# Mutations in a nanobody designed against an HdeA family protein

Target, an HdeA family protein from Hyphomicrobiales: MTGRFPKIALAAFAGLACALPAAAQDEPVINMQDIDCRTMLKMGGDEQAYTLLYFHGYVSGTKADMVFNGPAFREATDKIMDFCIDNPSAALMEGFEKNR

Starting nanobody binder, numbered sequentially along the chain: QVQLVQSGGGLVQAGGSLRLSCAASVRVSDLIYVGWYRQAPGKQRELVADIFSSGDTDYADSGKGRFTISRDNAKNTVYLQMNRLKPEDTAVYYCHAIADYRTGEEAWGQGTQVTVSS

Computed backbone of the complex, before any changes:
Amino acid sequence: MTGRFPKIALAAFAGLACALPAAAQDEPVINMQDIDCRTMLKMGGDEQAYTLLYFHGYVSGTKADMVFNGPAFREATDKIMDFCIDNPSAALMEGFEKNR
Amino acid sequence: QVQLVQSGGGLVQAGGSLRLSCAASVRVSDLIYVGWYRQAPGKQRELVADIFSSGDTDYADSGKGRFTISRDNAKNTVYLQMNRLKPEDTAVYYCHAIADYRTGEEAWGQGTQVTVSS
Repeated sequence: MTGRFPKIALAAFAGLACALPAAAQDEPVINMQDIDCRTMLKMGGDEQAYTLLYFHGYVSGTKADMVFNGPAFREATDKIMDFCIDNPSAALMEGFEKNR
Repeated sequence: QVQLVQSGGGLVQAGGSLRLSCAASVRVSDLIYVGWYRQAPGKQRELVADIFSSGDTDYADSGKGRFTISRDNAKNTVYLQMNRLKPEDTAVYYCHAIADYRTGEEAWGQGTQVTVSS
């Protein structure tokens, strides 16, 4: 159950048709609002988990919520995934807005 | 475990057509995602086209307008129809499916060679 965060986050985001220079393998700067459900769903498991956790943290921060509730976190994540499966073109943040 | 068995590749002249098939061991309607990828020698694997369970599709620019992804739920098969083939389309083509986001269950097909002669 305790996995490490994936190292492939950049490659999944680069699914936006990356044509990066060969010398520039630095991590990109990404606006969370530009990540859509399609991109999140195609991420490898560790990268996907990292991305979802980051969005959860952002939403909790905007609500000043310092409590980690594991069951509620899991239930919300399942609903966000279901939303995204039904709406691949939607912004990922919309899934969080609707289910957090 | 989901298993994917590919068929349909081969040698074709430029301007020709091929249809690639990716047969799944489970109902394709139960797969969240199926994508076709290709890899030419010395190049990275790249997405060609994909389809989500919702029916939402997307196409890479290299094949847009020439390639069509579809699925046949009765045959548990996803197809890639490739028209107006070019020598640049020569590659090994792979299908990829994601079955379950919670377990991370996914599968890759075995690959099929497509060779387009000029």

All structures and effects on binding were computational predictions, and none was measured.

## CDR1 and CDR3 near target Met81 and Ile85

I32N changed the binder's Ile32, a CDR1 residue that rested against target Ile85. The prediction was a decrease in binding, so the starting design remained the parent sequence. Asn32 still met Ile85, but binder Tyr101 lost its contact with target Met81, and binder Arg102 its salt bridge to target Asp78. In this background, the polar amide may have altered how neighbouring CDR3 sat on the target.

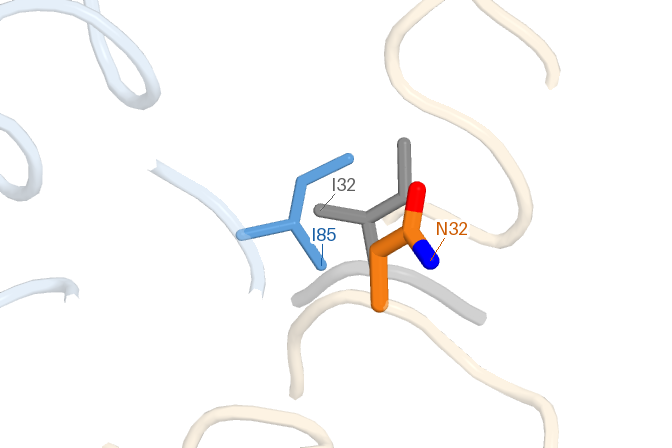
I32N beside target Ile85, with the old side chain in gray, the new one in orange and the target residue in blue. Each close-up shows one of several predicted models, with close polar atoms joined by dashes; the text follows the consensus of the predictions, so the two can differ.

Y101W replaced the CDR3 tyrosine that lay against target Met81 and Ile85. With this mutation in place, the nanobody was predicted to bind far more tightly, and the mutant became the parent sequence. Trp101 covered target Thr77, Asp78 and Met81, while binder Phe52 gained contact with target Lys42. The broader indole ring probably fitted this helical surface more fully.

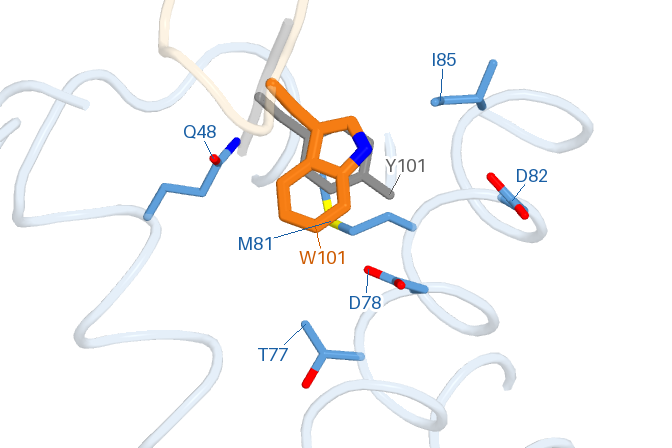
Y101W with target Gln48, Thr77, Asp78, Met81, Asp82 and Ile85.

## CDR2 near target Arg38 and Pro88

D58L removed a CDR2 carboxylate that only grazed target Arg38. Binding was expected to be about unchanged, and the mutation was not kept. Leu58 made fuller contact with Arg38 to no evident benefit, suggesting that the position was tolerant and did not need a negative charge.

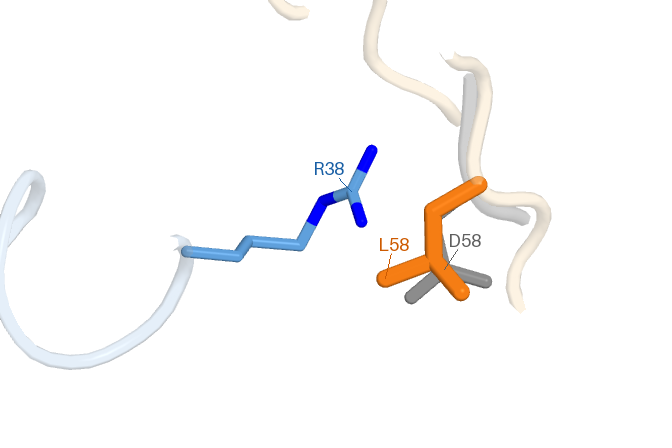
D58L beside target Arg38.

S54A took the hydroxyl from a CDR2 serine in contact with target Asp86 and Pro88. Predicted binding was essentially flat, and the parent sequence stood. Alanine kept both contacts, although binder Asp50 lost its salt bridge to target Arg38. The hydroxyl appeared to contribute little.

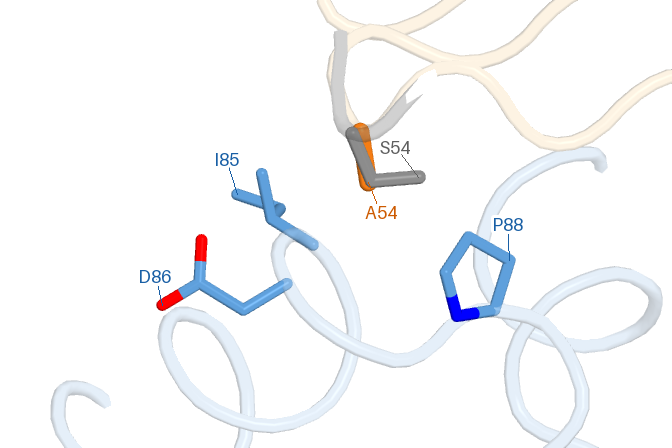
S54A with target Ile85, Asp86 and Pro88.

F52N replaced the CDR2 ring that sat among target Arg38, Leu41, Lys42 and Pro88. With asparagine there, the nanobody was modelled to bind far more loosely, and the mutant was dropped. It could not be placed reliably on the target. A small amide presumably could not cover the leucine, the proline and the aliphatic stems of the two basic residues as the phenyl ring had.

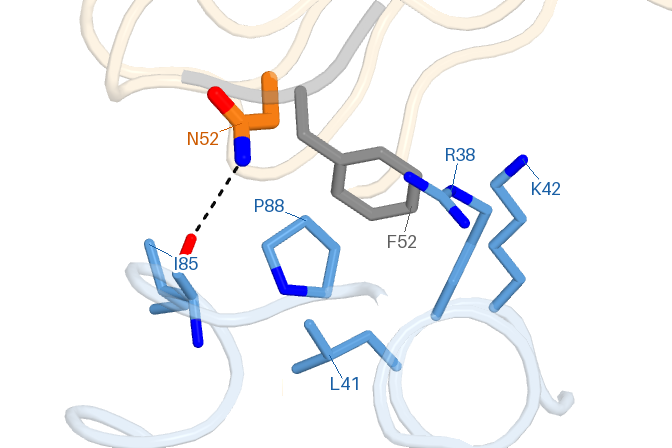
F52N with target Arg38, Leu41, Lys42, Ile85 and Pro88.

## CDR2 and CDR3 across the charged helical surface

R102E reversed the charge of the CDR3 arginine that formed a salt bridge with target Asp78. The mutation was expected to weaken binding and was not retained. Glu102 lay close to Asp78, so repulsion between the carboxylates had probably replaced an attraction.

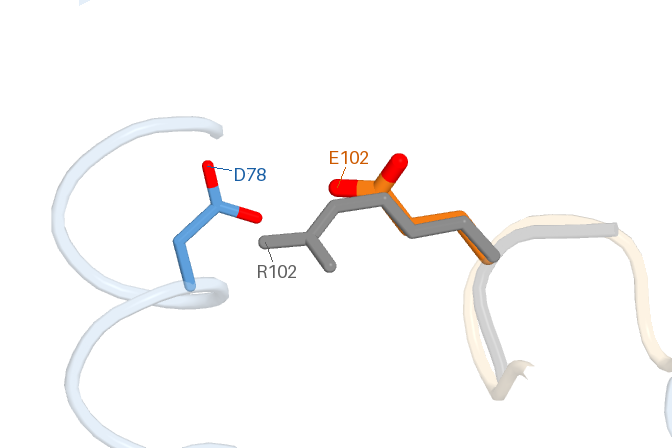
R102E beside target Asp78.

F52I+S53G+S54K altered consecutive CDR2 residues. Phe52 had contacted target Arg38, Leu41, Lys42 and Pro88, Ser53 had brushed target Ile85, and Ser54 had met target Asp86 and Pro88. Predicted binding went down, and the parent sequence was kept. The binder shifted, placing Ile52 against target Arg38, Leu41 and Ile85, with Gly53 and Lys54 only skimming Ile85. Binder Asp56 and Asp58 engaged target Arg38, the former through a backbone hydrogen bond, and binder Trp101 reached target Arg74, but the bridge from binder Asp50 to target Lys42 broke. Loss of the ring was a plausible cause, though not isolated here.

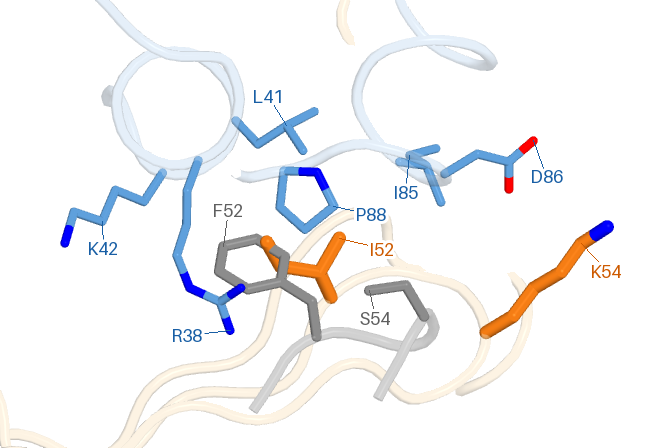
F52I and S54K with target Arg38, Leu41, Lys42, Ile85, Asp86 and Pro88.

D50W+F52W+D56E enlarged three CDR2 side chains: Asp50, which paired with target Arg38 and Lys42; Phe52, on its patch around target Leu41; and Asp56, which leaned on target Pro88. With these mutations, computed binding was far looser, and none was kept. No dependable bound arrangement emerged. Removing the charge at position 50 and crowding in two indoles could each have been responsible.

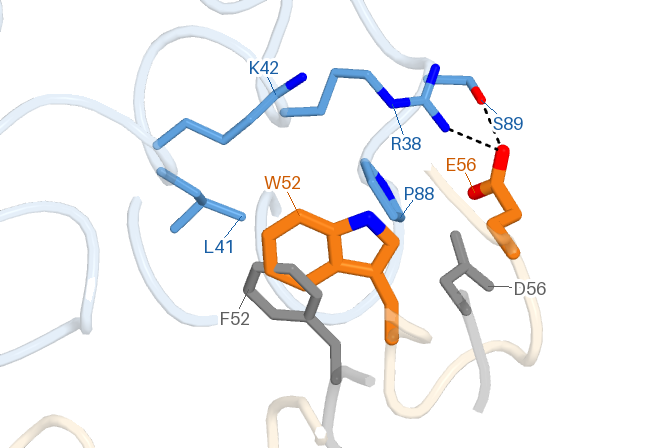
F52W and D56E with target Arg38, Leu41, Lys42, Pro88 and Ser89.

G104R added a long, basic side chain at a CDR3 glycine that had no persistent contact with the target. It was expected to weaken binding and was set aside. Arg104 reached target Gly45 and binder Asp58 settled against target Arg38, while binder Phe52 lost target Lys42. The added contacts may not have repaid the loss of glycine's backbone freedom.

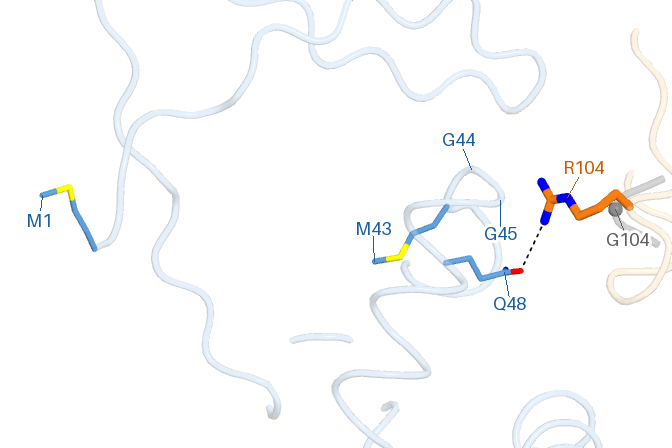
G104R with target Met1, Met43, Gly44, Gly45 and Gln48.

S53P+D58N+W101Y changed two CDR2 residues that lightly touched target Ile85 and Arg38, respectively, and removed the CDR3 indole from target Thr77, Asp78 and Met81. The prediction was a steep fall in binding, leaving the parent sequence in place. The complex was too uncertain for contacts to be assigned. Undoing the favourable Y101W mutation probably contributed, and proline may also have constrained CDR2.

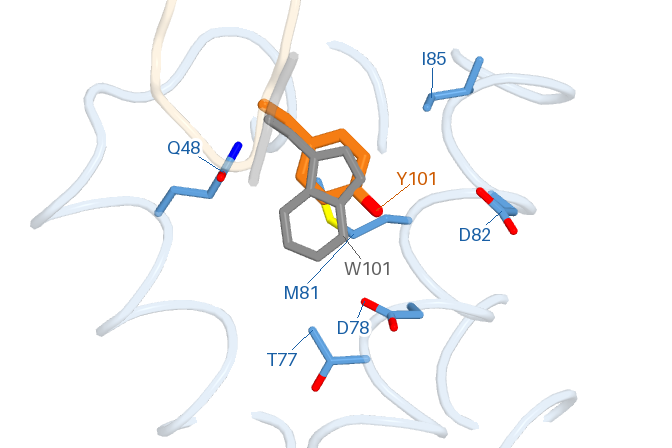
W101Y with target Gln48, Thr77, Asp78, Met81, Asp82 and Ile85.

## The three loops around target Lys42 and Ile85

I32D+S53L+G104I affected every CDR: Ile32 had rested on target Ile85, Ser53 had grazed it, and Gly104 had lacked a stable partner. Once mutated, the nanobody was predicted to bind much more loosely, and the mutant was discarded. Asp32 kept only marginal contact with Ile85, and neither Leu53 nor Ile104 engaged the target steadily. The binder slid, carrying Trp101 onto target Leu41, Lys42 and Ile85, while its Phe52 lost Leu41 and Lys42 and its Ser54 lost target Asp86. A charge beside the nonpolar Ile85 may have encouraged this movement, although the mutations were not separated.

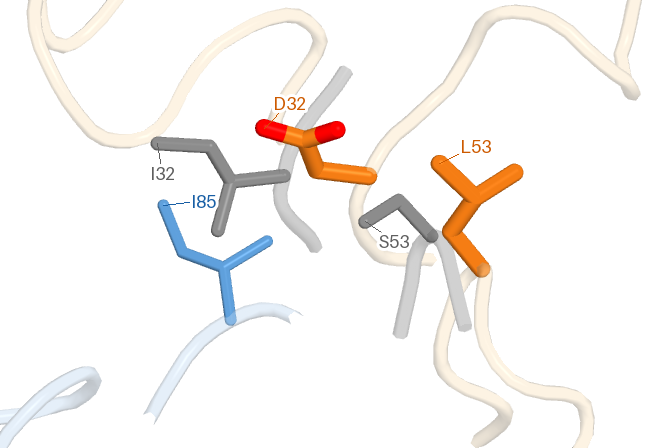
I32D and S53L beside target Ile85.

F52E+D58Y+I98R replaced the central CDR2 ring along with two peripheral residues, Asp58 of CDR2 near target Arg38 and Ile98 of CDR3 near target Leu41 and Lys42. The combination was expected to weaken binding greatly and was not kept. No trustworthy placement was obtained. As with F52N, a polar residue probably suited the patch beneath position 52 poorly, and binder Arg98 might also have repelled target Lys42.

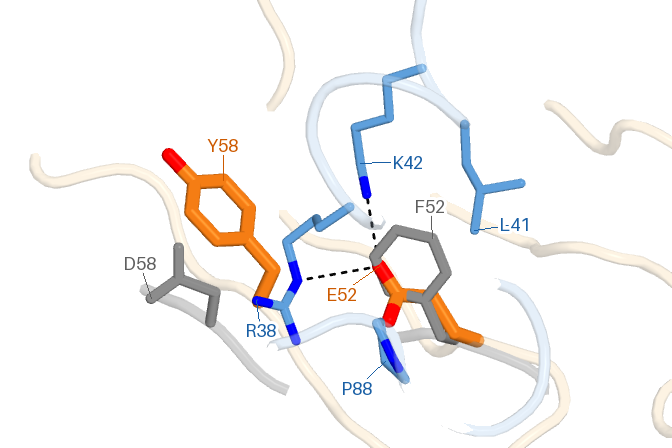
F52E and D58Y with target Arg38, Leu41, Lys42 and Pro88.

Y33F+S53P+T57I changed Tyr33 of CDR1, which lay along target Lys42, and two CDR2 residues in slight contact with target Ile85 and Arg38, respectively. Computed binding dropped sharply, and the parent sequence stood. Phe33 retained Lys42 and Pro53 pressed on Ile85, whereas Ile57 made no lasting contact. Binder Asp58 now touched target Arg38 and paired with Lys42, while binder Asp50 lost its bridge to Arg38. S54A had lost the same bridge without a clear penalty, so the contacts did not readily explain the large decline.

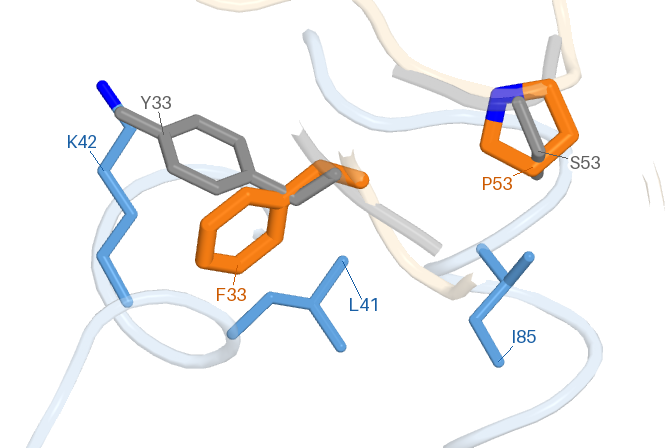
Y33F and S53P with target Leu41, Lys42 and Ile85.

D50S+S53L+W101Y removed the CDR2 carboxylate that bridged target Arg38 and Lys42, enlarged the serine near target Ile85, and replaced the CDR3 tryptophan lying on target Thr77, Asp78 and Met81. With all three in place, modelled binding was far weaker, and the mutant was dropped. Its position on the target was unresolved. Losing the salt bridges and the indole together was a likely explanation.

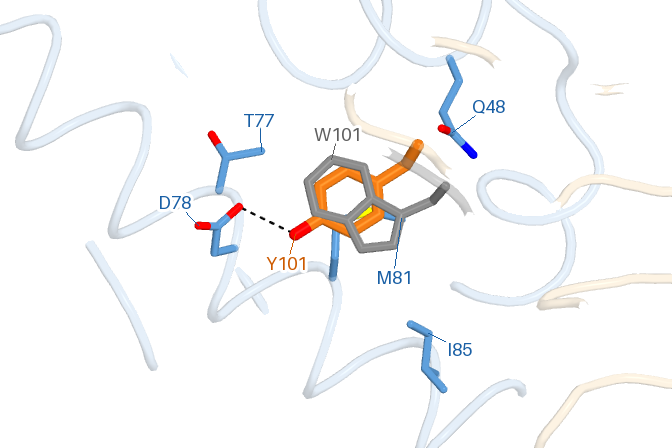
W101Y with target Gln48, Thr77, Asp78, Met81 and Ile85.

Y33E+T57W+D58Q replaced the CDR1 tyrosine on target Lys42 and two CDR2 residues at the fringe of target Arg38. Binding was expected to stay about the same, and the parent sequence was retained. Glu33 kept the contact with Lys42 and added a salt bridge, Trp57 remained marginal, and Gln58 lay against Arg38. Target Lys42 also gained a hydrogen bond with binder Tyr37 and contact with binder Ile98. These gains may have been offset by the cost of removing water from the new carboxylate.

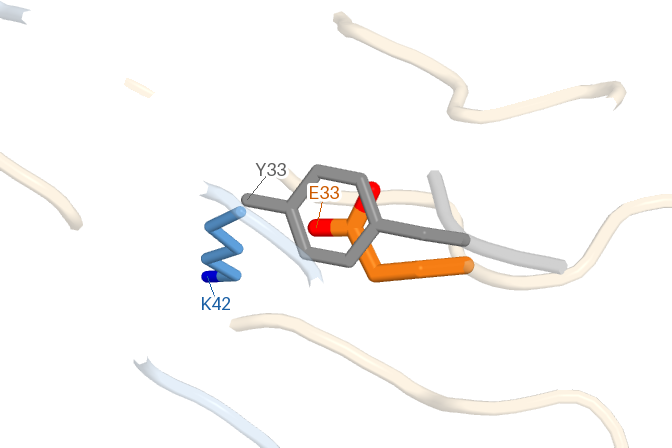
Y33E beside target Lys42.

I32M exchanged the branched CDR1 side chain on target Ile85 for a longer, unbranched one. The prediction was a large loss of binding, and the mutation was rejected. Met32 still touched Ile85. Binder Asp58, Trp101 and Arg102 gained interactions with target Arg38, Ile85 and Asp82, respectively, while binder Phe52 lost target Lys42. These changes did not account for the size of the effect.

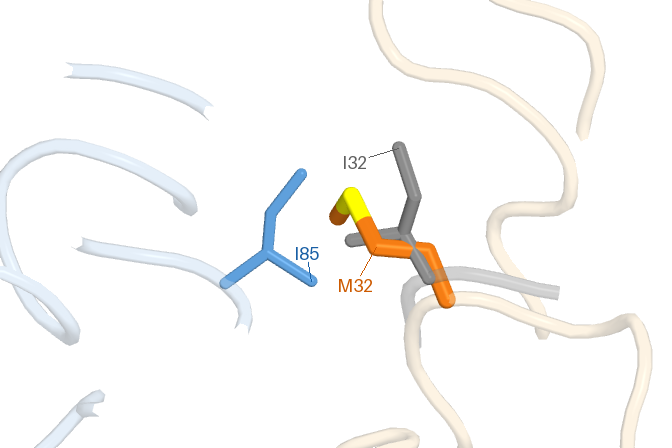
I32M beside target Ile85.

I32N+S54K+I98L altered Ile32 of CDR1 on target Ile85, Ser54 of CDR2 on target Asp86 and Pro88, and Ile98 of CDR3, which skimmed target Leu41 and Lys42. With these mutations, the nanobody was predicted to bind more tightly, and the mutant became the parent sequence. Asn32 stayed on Ile85, Lys54 lay against Asp86, and Leu98 had no consistent partner. Binder Asp50 and Asp58 packed against target Arg38 and binder Phe52 reached Ile85, although binder Arg102 lost its bridge to target Asp78. Lysine may have complemented the acidic Asp86, but no salt bridge was seen. I32N had been unfavourable alone and S54K had appeared in an unfavourable mutant, so the gain seemed to depend on context and could not be assigned to one mutation.

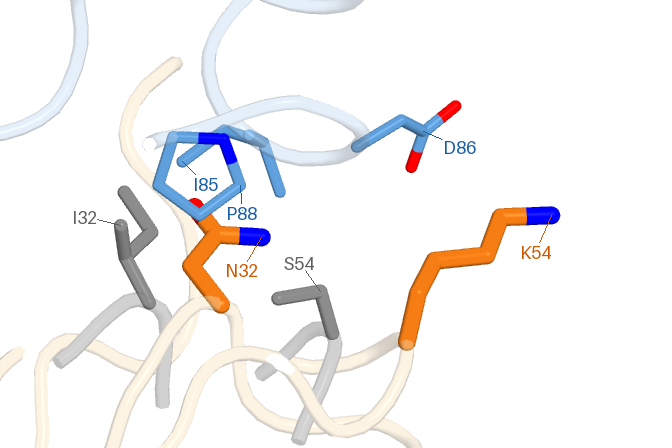
S54K and I32N with target Ile85, Asp86 and Pro88.

V34A+S53I+D58L changed Val34 of CDR1, which had no regular target contact, and two CDR2 residues: Ser53, at the edge of target Ile85 and Asp86, and Asp58, now resting on target Arg38. The combination was expected to strengthen binding and was carried forward as the parent sequence. Ile53 packed against Ile85, Leu58 stayed on Arg38, and framework Tyr37 formed a hydrogen bond to target Lys42. The nonpolar contact between the isoleucines was a plausible contributor, since D58L alone had been neutral in an earlier background, but a role for V34A could not be excluded. The similarly nonpolar Leu53 had appeared only in unfavourable combinations, so shape or context probably mattered too.

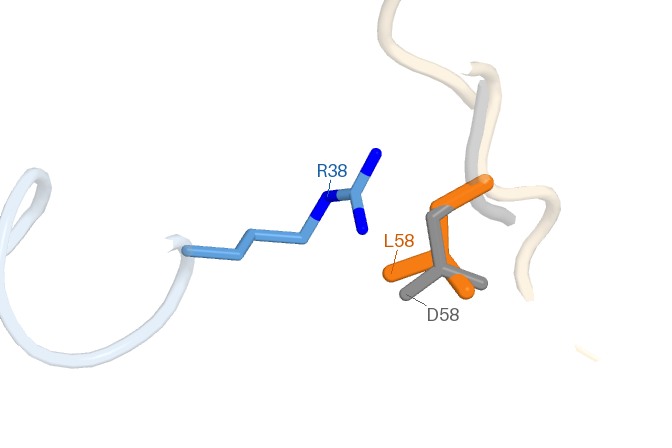
D58L beside target Arg38.

## CDR3 near target Asp82

R102F put an aromatic ring in place of the CDR3 arginine, which in this parent sequence formed a salt bridge with target Asp82. Predicted binding fell steeply, and the mutation was not kept. The binder took a different orientation, in which Phe102 lay against target Glu47 and made a backbone hydrogen bond to it. Together with R102E, this suggested that a positive charge here helped hold CDR3 at the acidic stretch of the target helix.

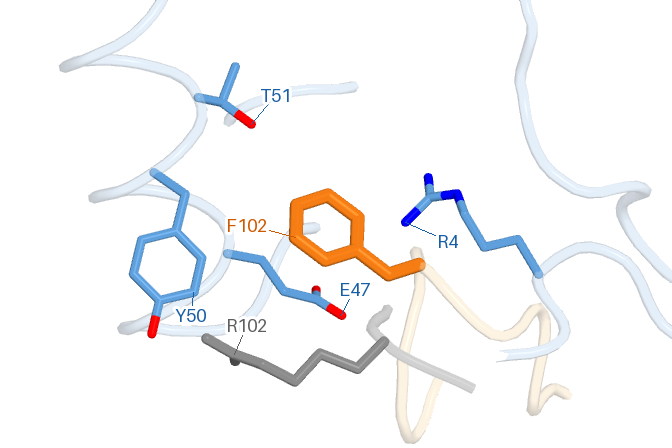
R102F with target Arg4, Glu47, Tyr50 and Thr51, the previous binder being superimposed on the mutant's pose.

## The interface as a whole

The best design carried I32N+V34A+S53I+S54K+D58L+I98L+Y101W. It was predicted to bind far better than the starting nanobody, and its interface was modelled with confidence.

Its sequence was: QVQLVQSGGGLVQAGGSLRLSCAASVRVSDLNYAGWYRQAPGKQRELVADIFIKGDTLYADSGKGRFTISRDNAKNTVYLQMNRLKPEDTAVYYCHALADWRTGEEAWGQGTQVTVSS

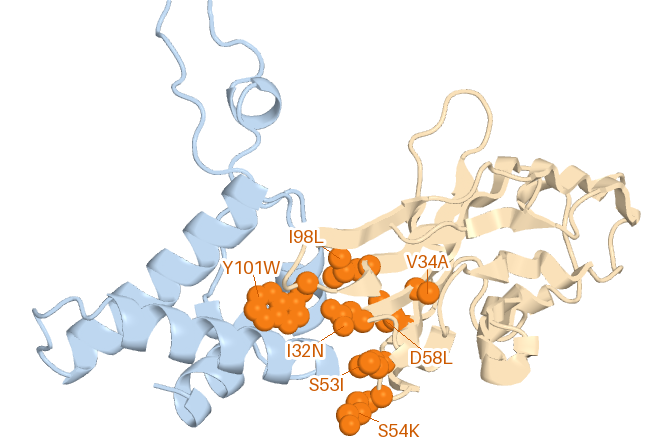
The whole final complex, with the target in pale blue, the binder in pale orange and the side chains that differ from the start as orange spheres.

The predictions favoured a binder with two aromatic anchors. Phe52 covered target Arg38, Leu41, Lys42, Ile85 and Pro88. Trp101, much preferred to tyrosine, lay on target Asp78, Met81 and Ile85 and formed a hydrogen bond to target Asp82.

Complementary charges flanked both rings. Binder Asp50 paired with target Arg38 and Lys42, and binder Asp56 paired with Arg38 while touching target Pro88 and hydrogen bonding to target Ser89, although neither aspartate was mutated alone. Binder Arg102 paired with target Asp78 or Asp82, depending on the background. Around this core, binder Asn32 and Ile53 met target Ile85, binder Tyr33 and Tyr37 held target Lys42, and the more tolerant binder positions 54 and 58 accepted lysine beside target Asp86 and leucine on target Arg38.

The predictions argued against replacing the binder's Phe52, Trp101 or Arg102, and against methionine at its position 32 or arginine at 104. Proline at 53 and loss of Asp50 were also suspect, though seen only in combinations. Additional contacts did not reliably improve predicted binding, and a mutation that was unfavourable alone, as I32N was, could still belong to a favoured combination.